# Editing a nanobody against prefoldin subunit beta

The target was prefoldin subunit beta from a Thermoplasmata archaeon: MALPAKLQNDLRQFQRLQQDLNVLDQQRGQMDLKLRETNHTLEELKALPEDAVIYRSVGNLLVKSKGRSEVEGILTEEKETLEVRVKALERQVNHLKERYETMQQELSRALQAAGVMESPEGGLSPSG

The starting nanobody, numbered sequentially like the target, was: QVQLQESGGGLVQAGESLRLSCAASGGTSSIRSMGWFRQAPGKEREFVASIIIILGLIYAMDFVKGRFTISRDNSKNTLYLQMNSLKPEDTAVYYCAASRGPILGITPEKYLYWGQGTQVTVSS

In silico complex, binder last:
Amino acid sequence: MALPAKLQNDLRQFQRLQQDLNVLDQQRGQMDLKLRETNHTLEELKALPEDAVIYRSVGNLLVKSKGRSEVEGILTEEKETLEVRVKALERQVNHLKERYETMQQELSRALQAAGVMESPEGGLSPSG
Amino acid sequence: QVQLQESGGGLVQAGESLRLSCAASGGTSSIRSMGWFRQAPGKEREFVASIIIILGLIYAMDFVKGRFTISRDNSKNTLYLQMNSLKPEDTAVYYCAASRGPILGITPEKYLYWGQGTQVTVSS
């Protein structure tokens, strides 16, 4: 059954939007996990002696730190960067989610009006 | 479930080297940190060194400074302990341990998974 050209274009955009949302949300999740591990590691560092010998893996090298305070400083900077990036990703994911939900409703109505889909059996869902 | 298997222990003379391996299997994606402990007869388990896998942070006790090096092969989920300039006081059963969290602490109770141990004996 051939759909109107506008509707075919809208369905194609909807599928693209779903793909973009999934990719972006995966990126947000990976970055959020790193942020949580960075926070937990900062707490673990507080329990170590001030003179704790800590090494950092930098590429293929193992670098001895000057002390606990140096590692705390490095991780604090990384935490701050991750916080900004996670918040930015969250806003982008929420924006795409809103577009996805709006387009889903519009497509459902357009498909019903064209006699292609009987609601609610064939409704489009963003899966979550 | 996560399983840890140590190998590479044995009898050596003072001044010699050994490399211990700990192979991890069974759901290893849940492991966030690994470490080595040792236990001499009649003593409590003693922390040697640990690594937070993703962040690449390593903590090691001062009494092994310069002599022991901890490392990990991520592709094989294998933790290593290179032990150089061994002394009779290094004689112990060496245990591999792992946790689901980023643990750098010396407290054995924070580690969820343990191997069965490998004996290292250093003769004078």
């Amino acid at each position: 059954m051939a759909l109107p050209a506008k509707l075919q274009n809208d369905l194609r955009q909807f599928q693209r939007l779903q793909q973009d949302l999934n990719v972006l949300d995966q990126q947000r999740g990976q970055m959020d996990l790193k942020l949580r591990e960075t926070n937990h590691t900062l707490e673990e560092l507080k329990a170590l002696p001030e003179d704790a010998v800590i090494y950092r893996s930098v590429g293929n090298l193992l670098v001895k730190s000057k002390g606990r305070s140096e590692v705390e400083g490095i991780l604090t900077e990384e935490k701050e960067t991750l916080e900004v990036r996670v918040k930015a990703l969250e806003r982008q994911v929420n924006h795409l989610k809103e577009r996805y939900e709006t387009m889903q409703q519009e497509l459902s109505r357009a498909l019903q009006a064209a006699g292609v889909m009987e609601s609610p059996e064939g409704g489009l869902s963003p899966s979550g | 479930q996560v399983q840890l298997q140590e190998s590479g222990g044995g009898l050596v003379q003072a001044g010699e080297s050994l490399r211990l391996s700990c192979a991890a299997s069974g759901g290893t994606s849940s492991i966030r940190s690994m470490g080595w402990f040792r236990q001499a007869p009649g003593k409590e388990r003693e922390f040697v060194a640990s690594i937070i896998i993703i962040l690449g942070l390593i903590y090691a006790m001062d009494f092994v400074k310069g002599r022991f090096t901890i490392s990990r092969d991520n592709s094989k989920n294998t933790l290593y302990l290179q032990m150089n300039s061994l002394k009779p006081e290094d004689t112990a059963v060496y245990y591999c341990a792992a946790s689901r969290g980023p643990i750098l602490g010396i407290t054995p109770e924070k580690y969820l998974y343990w191997g069965q141990g490998t004996q290292v004996t250093v003769s004078s």

Every structure and effect on binding described here was computed, not measured.

1. The first trial changed I to L at position 54 in CDR2 and I to T at position 103 in CDR3. The isoleucines only grazed target E37 and E44, respectively. The variant was predicted to gain a lot of affinity and became the parent. L54 rested against target K34 and E37, while T103 hydrogen-bonded to target E44, which lost its bond to the binder's G105 backbone. Leucine's shape may have suited the aliphatic stems of those charged residues, though this trial could not apportion credit.

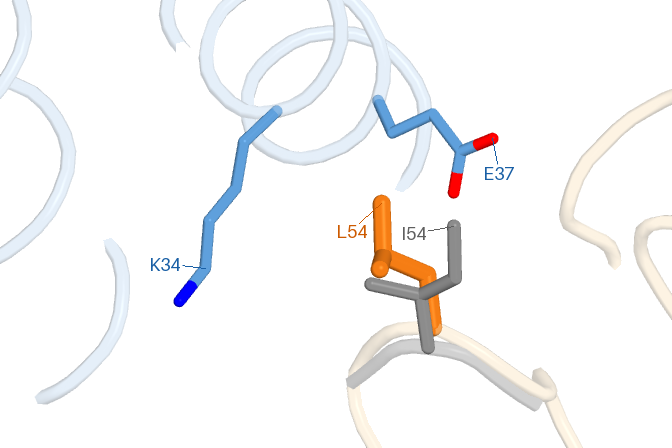
I to L at position 54, with the old side chain gray, the new one orange, and target K34 and E37 blue. Here and below, any dashes link polar atoms that lie close in one sampled model; the text counts only contacts that most of the models share.

2. Next came R to K at position 32 in CDR1 and Y to E at position 59 in CDR2. R32 had formed a salt bridge with target E37, and Y59 had covered target L48 and A52. With both edits, the nanobody became a much weaker binder in the prediction. No reliable pose emerged, but putting a carboxylate on a nonpolar patch was a plausible cost.

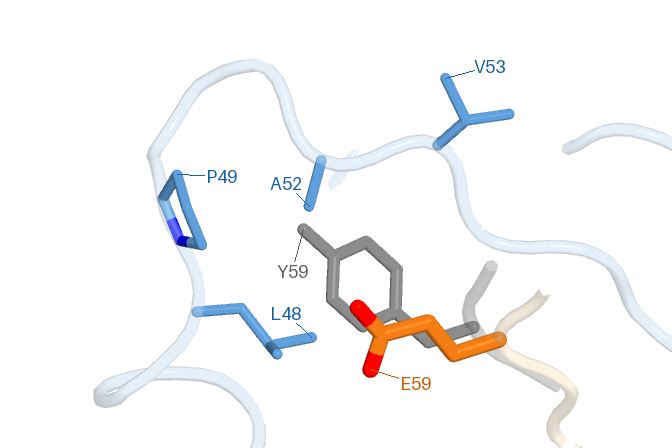
Y to E at position 59, with target L48, P49, A52 and V53.

3. This trial combined R to N at position 32 with K to R at position 110 in CDR3, where the old residues made salt bridges to target E37 and E44, respectively. As modelled, the pair greatly impaired binding. R110 kept its bridge, but N32 offered only a hydrogen bond, and binder L54 lost target K34. The missing charge pair was the likelier culprit, although neither edit was tested alone.

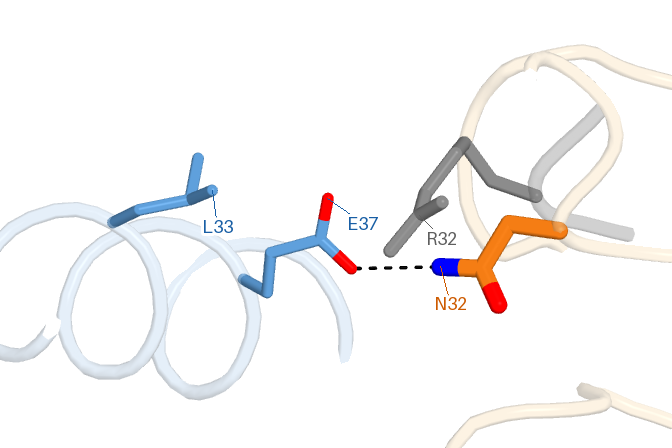
R to N at position 32, with target L33 and E37.

4. Within CDR2, L to Y at position 54 accompanied L to M at position 57. L54 had touched target K34 and E37, and L57 had touched target I54, R56 and V71. The variant was expected to lose a great deal of affinity. Y54 traded its packing for a hydrogen bond to target T38, whereas M57 kept its neighbours and added target L75. That pointed tentatively to the tyrosine, without clearing the methionine.

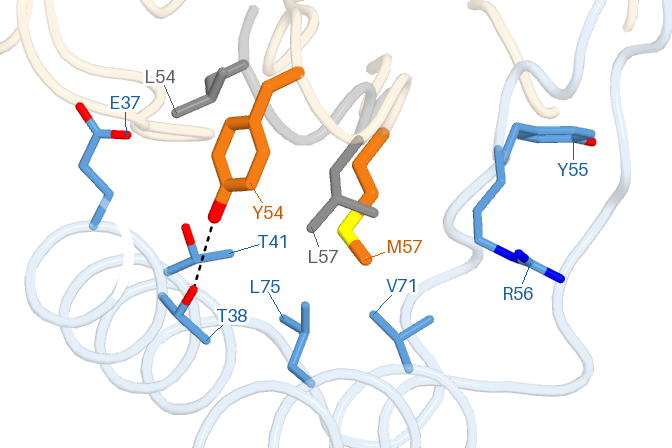
L to Y at position 54 and L to M at position 57, with target residues including E37, T38, R56, V71 and L75.

5. The lone edit was S to F at position 29, a CDR1 site with no lasting target contact. Once it was introduced, the modelled binder was neither tighter nor weaker, and the parent stayed. The phenylalanine found no partner either, presumably because it sat too far from the target.

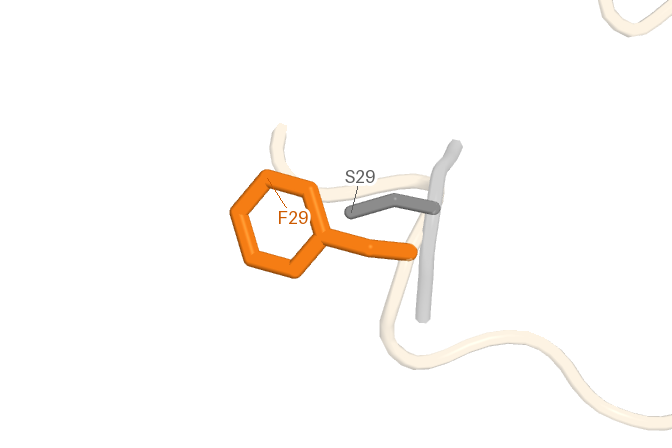
S to F at position 29, with no target residue close enough to draw.

6. L to Y at position 55 in CDR2 came with P to E at position 108 in CDR3. The leucine had leaned on target T41, and the proline had no regular partner. The edits improved predicted binding and were carried forward. Binder Y55 hydrogen-bonded to target T38 and lay against T38, L75 and E78. Binder L57 also gained target L45, while binder I52 lost its packing with T41. Since E108 stayed out of contact, the likelier contributor was the tyrosine, which offered both a broad ring and a polar group.

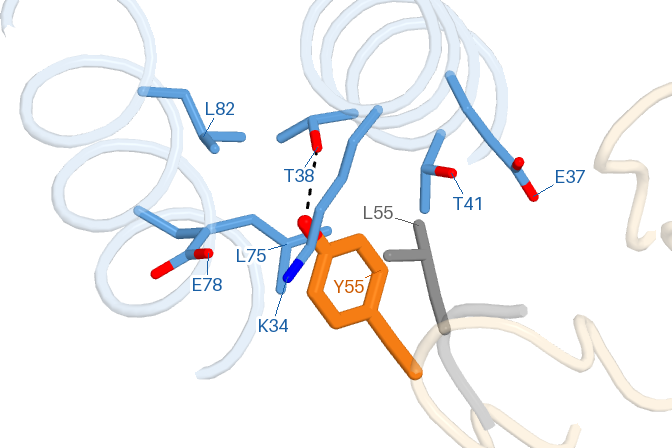
L to Y at position 55, with target residues including T38, T41, L75 and E78.

7. The edits here were G to I at position 56 in CDR2 and L to G at position 104 in CDR3. G56 had paired backbone to backbone with target S57, while L104 had touched target L48 and bonded to E44 through its backbone. Computed affinity fell sharply, and the nanobody could not be placed with confidence. Glycine may have removed useful packing and loosened CDR3, or the branched isoleucine may have crowded the strand pairing.

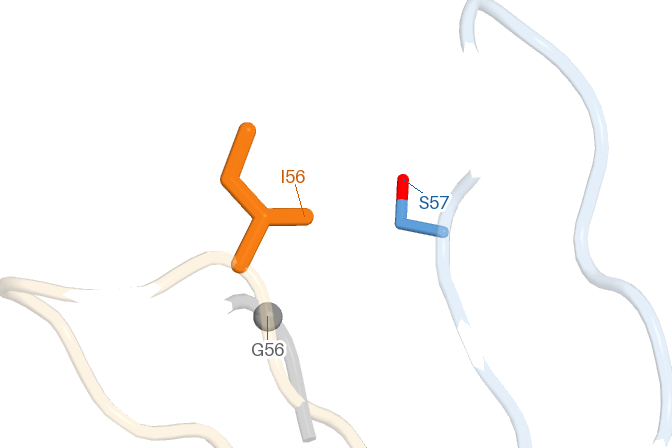
G to I at position 56, with target S57.

8. This trial made L to Q at position 57 and I to V at position 58. L57 had nestled among target L45, I54, R56 and V71, and I58 had held target Y55 through packing and a backbone hydrogen bond. The nanobody became a far weaker predicted binder. Its pose shifted: both new residues bonded to target S57, and V58 touched target S57 and L62. Binder L54 left target K34 and E37, and binder Y55 lost its bond to T38. A polar amide probably suited leucine's largely greasy site poorly, though valine may have contributed.

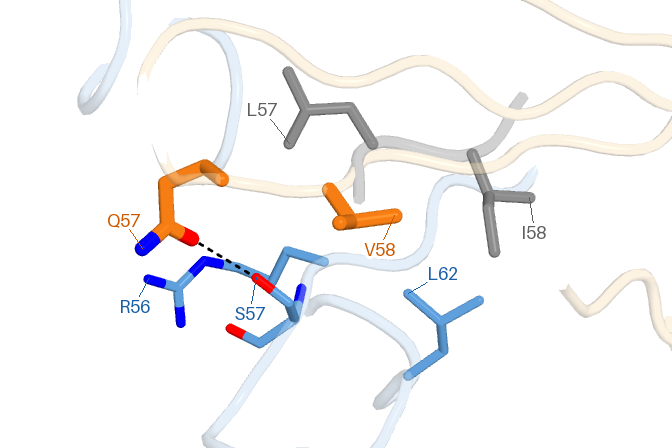
L to Q at position 57 and I to V at position 58, with the parent overlaid on the variant's pose beside target R56, S57 and L62.

9. I to T at position 52 in CDR2 was paired with Y to L at position 55. I52 had only brushed target T41, while the tyrosine had engaged target T38, L75 and E78. Together the edits impaired modelled binding. T52 made no stable contact, L55 settled against target K34 and T41, and binder L57 lost target L45. Giving up the tyrosine's hydrogen bond and reach seemed the likely cost.

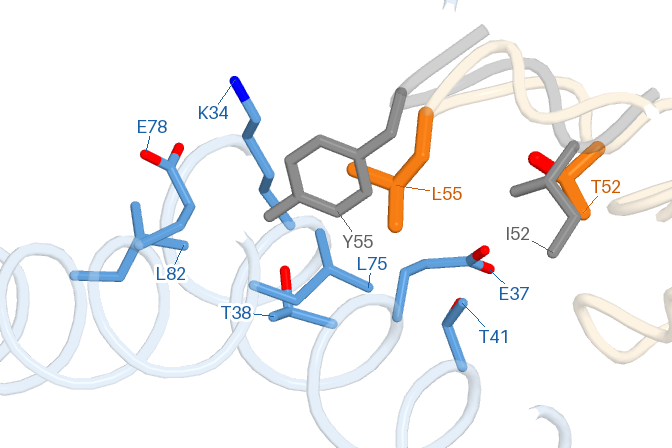
I to T at position 52 and Y to L at position 55, with target residues including K34, T38, T41, L75 and E78.

10. Y to G at position 55 and Y to D at position 59 replaced two rings, one against target T38, L75 and E78, the other against target L48 and A52. The variant was predicted to lose much of its affinity. With no trustworthy pose, the cause stayed uncertain, but both edits removed packing surface, and position 59 again carried an acid, as in trial 2.

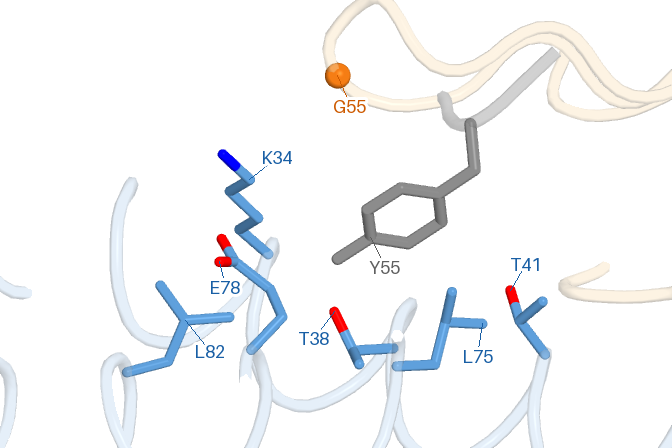
Y to G at position 55, overlaid on the parent's pose, with target residues including T38, L75 and E78.

11. I to T at position 52 was then tried alone, again replacing the isoleucine that skimmed target T41. With this edit the nanobody became a tighter binder in the prediction, and the new parent. T52 had no persistent contact, but binder P102 gained target T41 and binder L104 gained target L45, while T103 lost its bond to target E44. The smaller residue may have let CDR3 settle closer. The result also implicated the tyrosine's removal in trial 9.

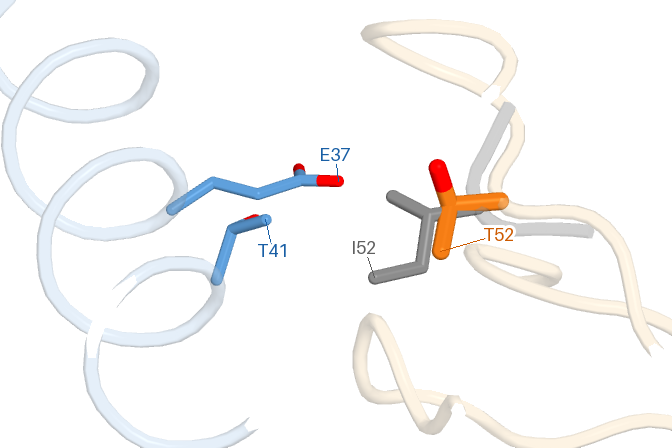
I to T at position 52, with target E37 and T41.

12. L to I at position 54 restored the starting residue where leucine spanned target K34 and E37. The edit impaired computed binding. Isoleucine kept E37 but missed K34. Because the two side chains are isomers, shape probably mattered more than hydrophobicity, with leucine branching farther from the backbone.

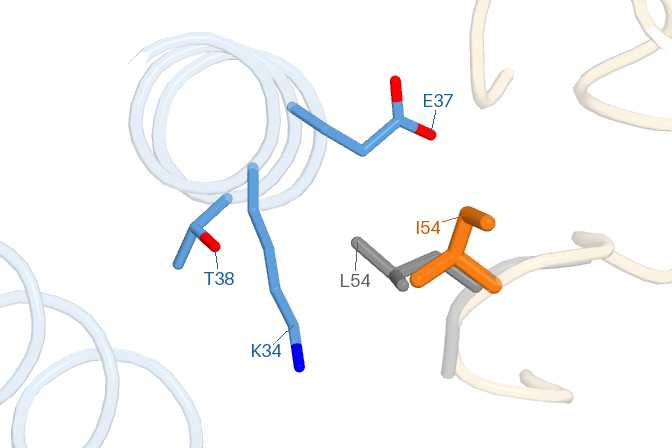
L to I at position 54, with target K34, E37 and T38.

13. R to Y at position 32 went in with L to R at position 57. R32 had paired with target E37, and L57 had contacted target L45, R56 and V71. The variant was expected to lose affinity heavily, and it yielded no dependable pose. Removing the salt bridge or pushing a positive charge into a mostly nonpolar site beside target R56 could each have been responsible.

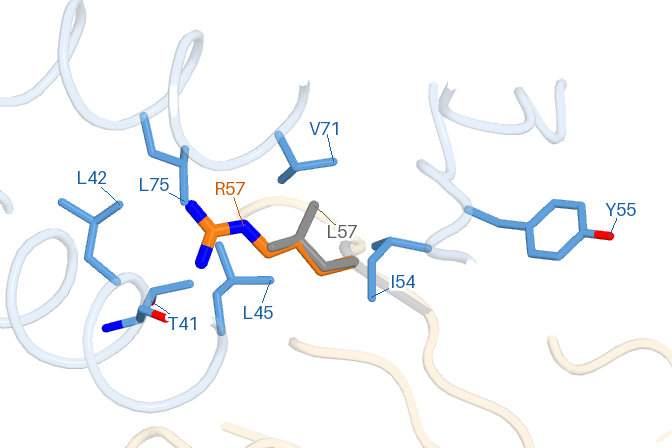
L to R at position 57, overlaid on the parent's pose, with target residues including L45, I54, V71 and L75.

14. In CDR3, E to Q at position 108 and L to D at position 112 changed residues with no steady hold on the target. Predicted binding became neither tighter nor weaker, so neither edit was kept. The new residues also stayed clear of the target. Binder T103 regained its bond to target E44 while L104 lost target L45, changes that may have offset each other.

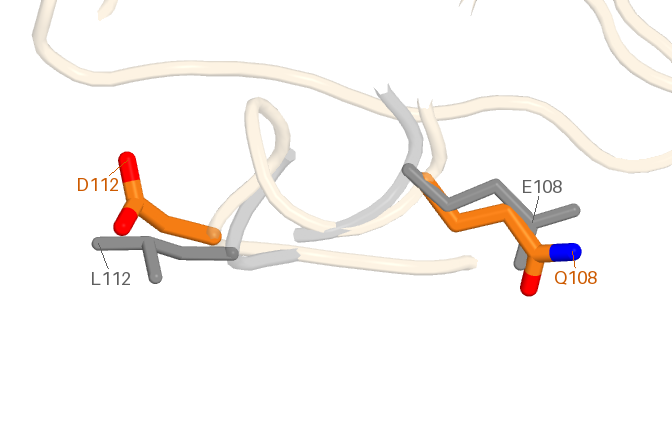
E to Q at position 108 and L to D at position 112, with no target residue close enough to draw.

15. L to K at position 54 put a positive charge where leucine lay across target K34 and E37. The edit was predicted to impair binding. K54 touched E37 without forming a salt bridge and lost K34. Binder R32 and P102 also lost packing against E37, although binder Y55 gained target T41. Repulsion from target K34 may have outweighed any attraction to the glutamate.

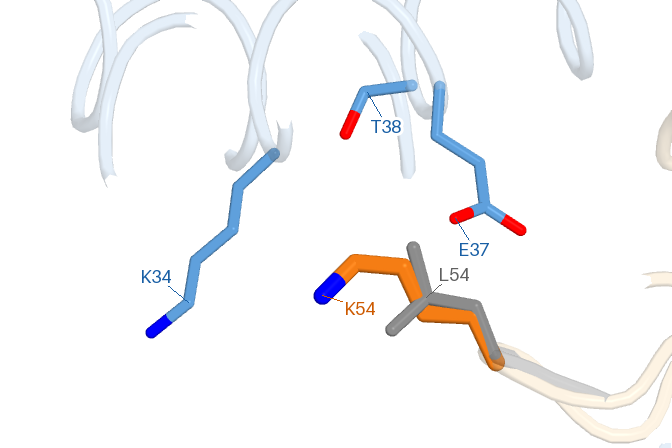
L to K at position 54, with target K34, E37 and T38.

16. G to E at position 56 added a side chain where glycine bonded to the backbone of target S57. The variant was predicted to keep roughly the parent's affinity and was not adopted. E56 preserved the bond and added packing against S57. Glycine was thus apparently dispensable, suggesting that trial 7 reflected isoleucine in particular, the loss of L104, or both.

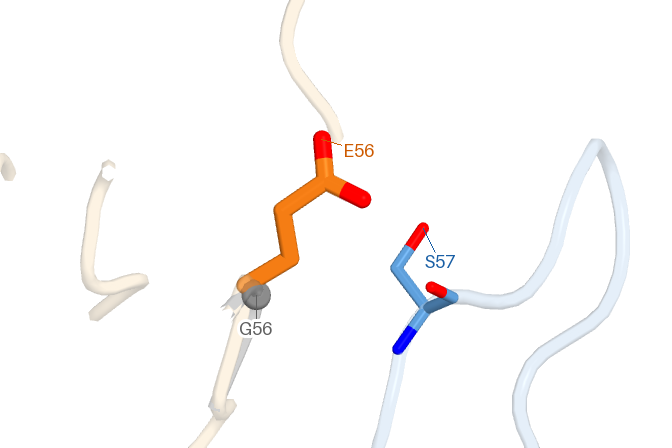
G to E at position 56, with target S57.

The best design came from trial 11. It carried I to T at position 52, I to L at position 54, L to Y at position 55, I to T at position 103 and P to E at position 108. Its interface was modelled with confidence, and its predicted binding was far better than that of the start.

Its sequence was: QVQLQESGGGLVQAGESLRLSCAASGGTSSIRSMGWFRQAPGKEREFVASITILYGLIYAMDFVKGRFTISRDNSKNTLYLQMNSLKPEDTAVYYCAASRGPTLGITEEKYLYWGQGTQVTVSS

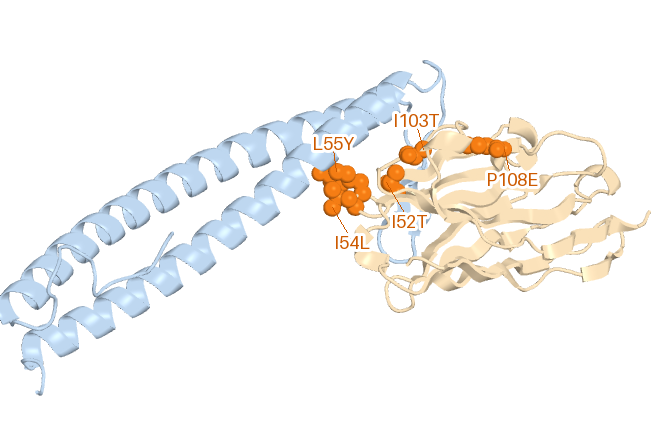
The whole final complex, with the target pale blue, the binder pale orange and side chains that differ from the start as orange spheres.

Against this target, the predictions favored a CDR2 whose backbone at positions 56 and 58 paired with target S57 and Y55. Around that pairing, they favored leucine at 54 across target K34 and E37, tyrosine at 55 reaching target T38, L75 and E78, leucine at 57 among target L45, R56 and V71, and tyrosine at 59 over target L48 and A52. Threonine was preferred to isoleucine at 52, apparently by helping binder P102 and L104 meet the target helix. Positive side chains at 32 and 110 supplied salt bridges to target E37 and E44.

The predictions disfavored isoleucine or lysine at binder position 54. On the less certain evidence of paired edits, they also argued against tyrosine at 54, polar or charged residues at 57, acids at 59, and removing the binder's R32, Y55 or L104. Edits confined to positions 29, 108 and 112, which made no lasting contact, offered little predicted change.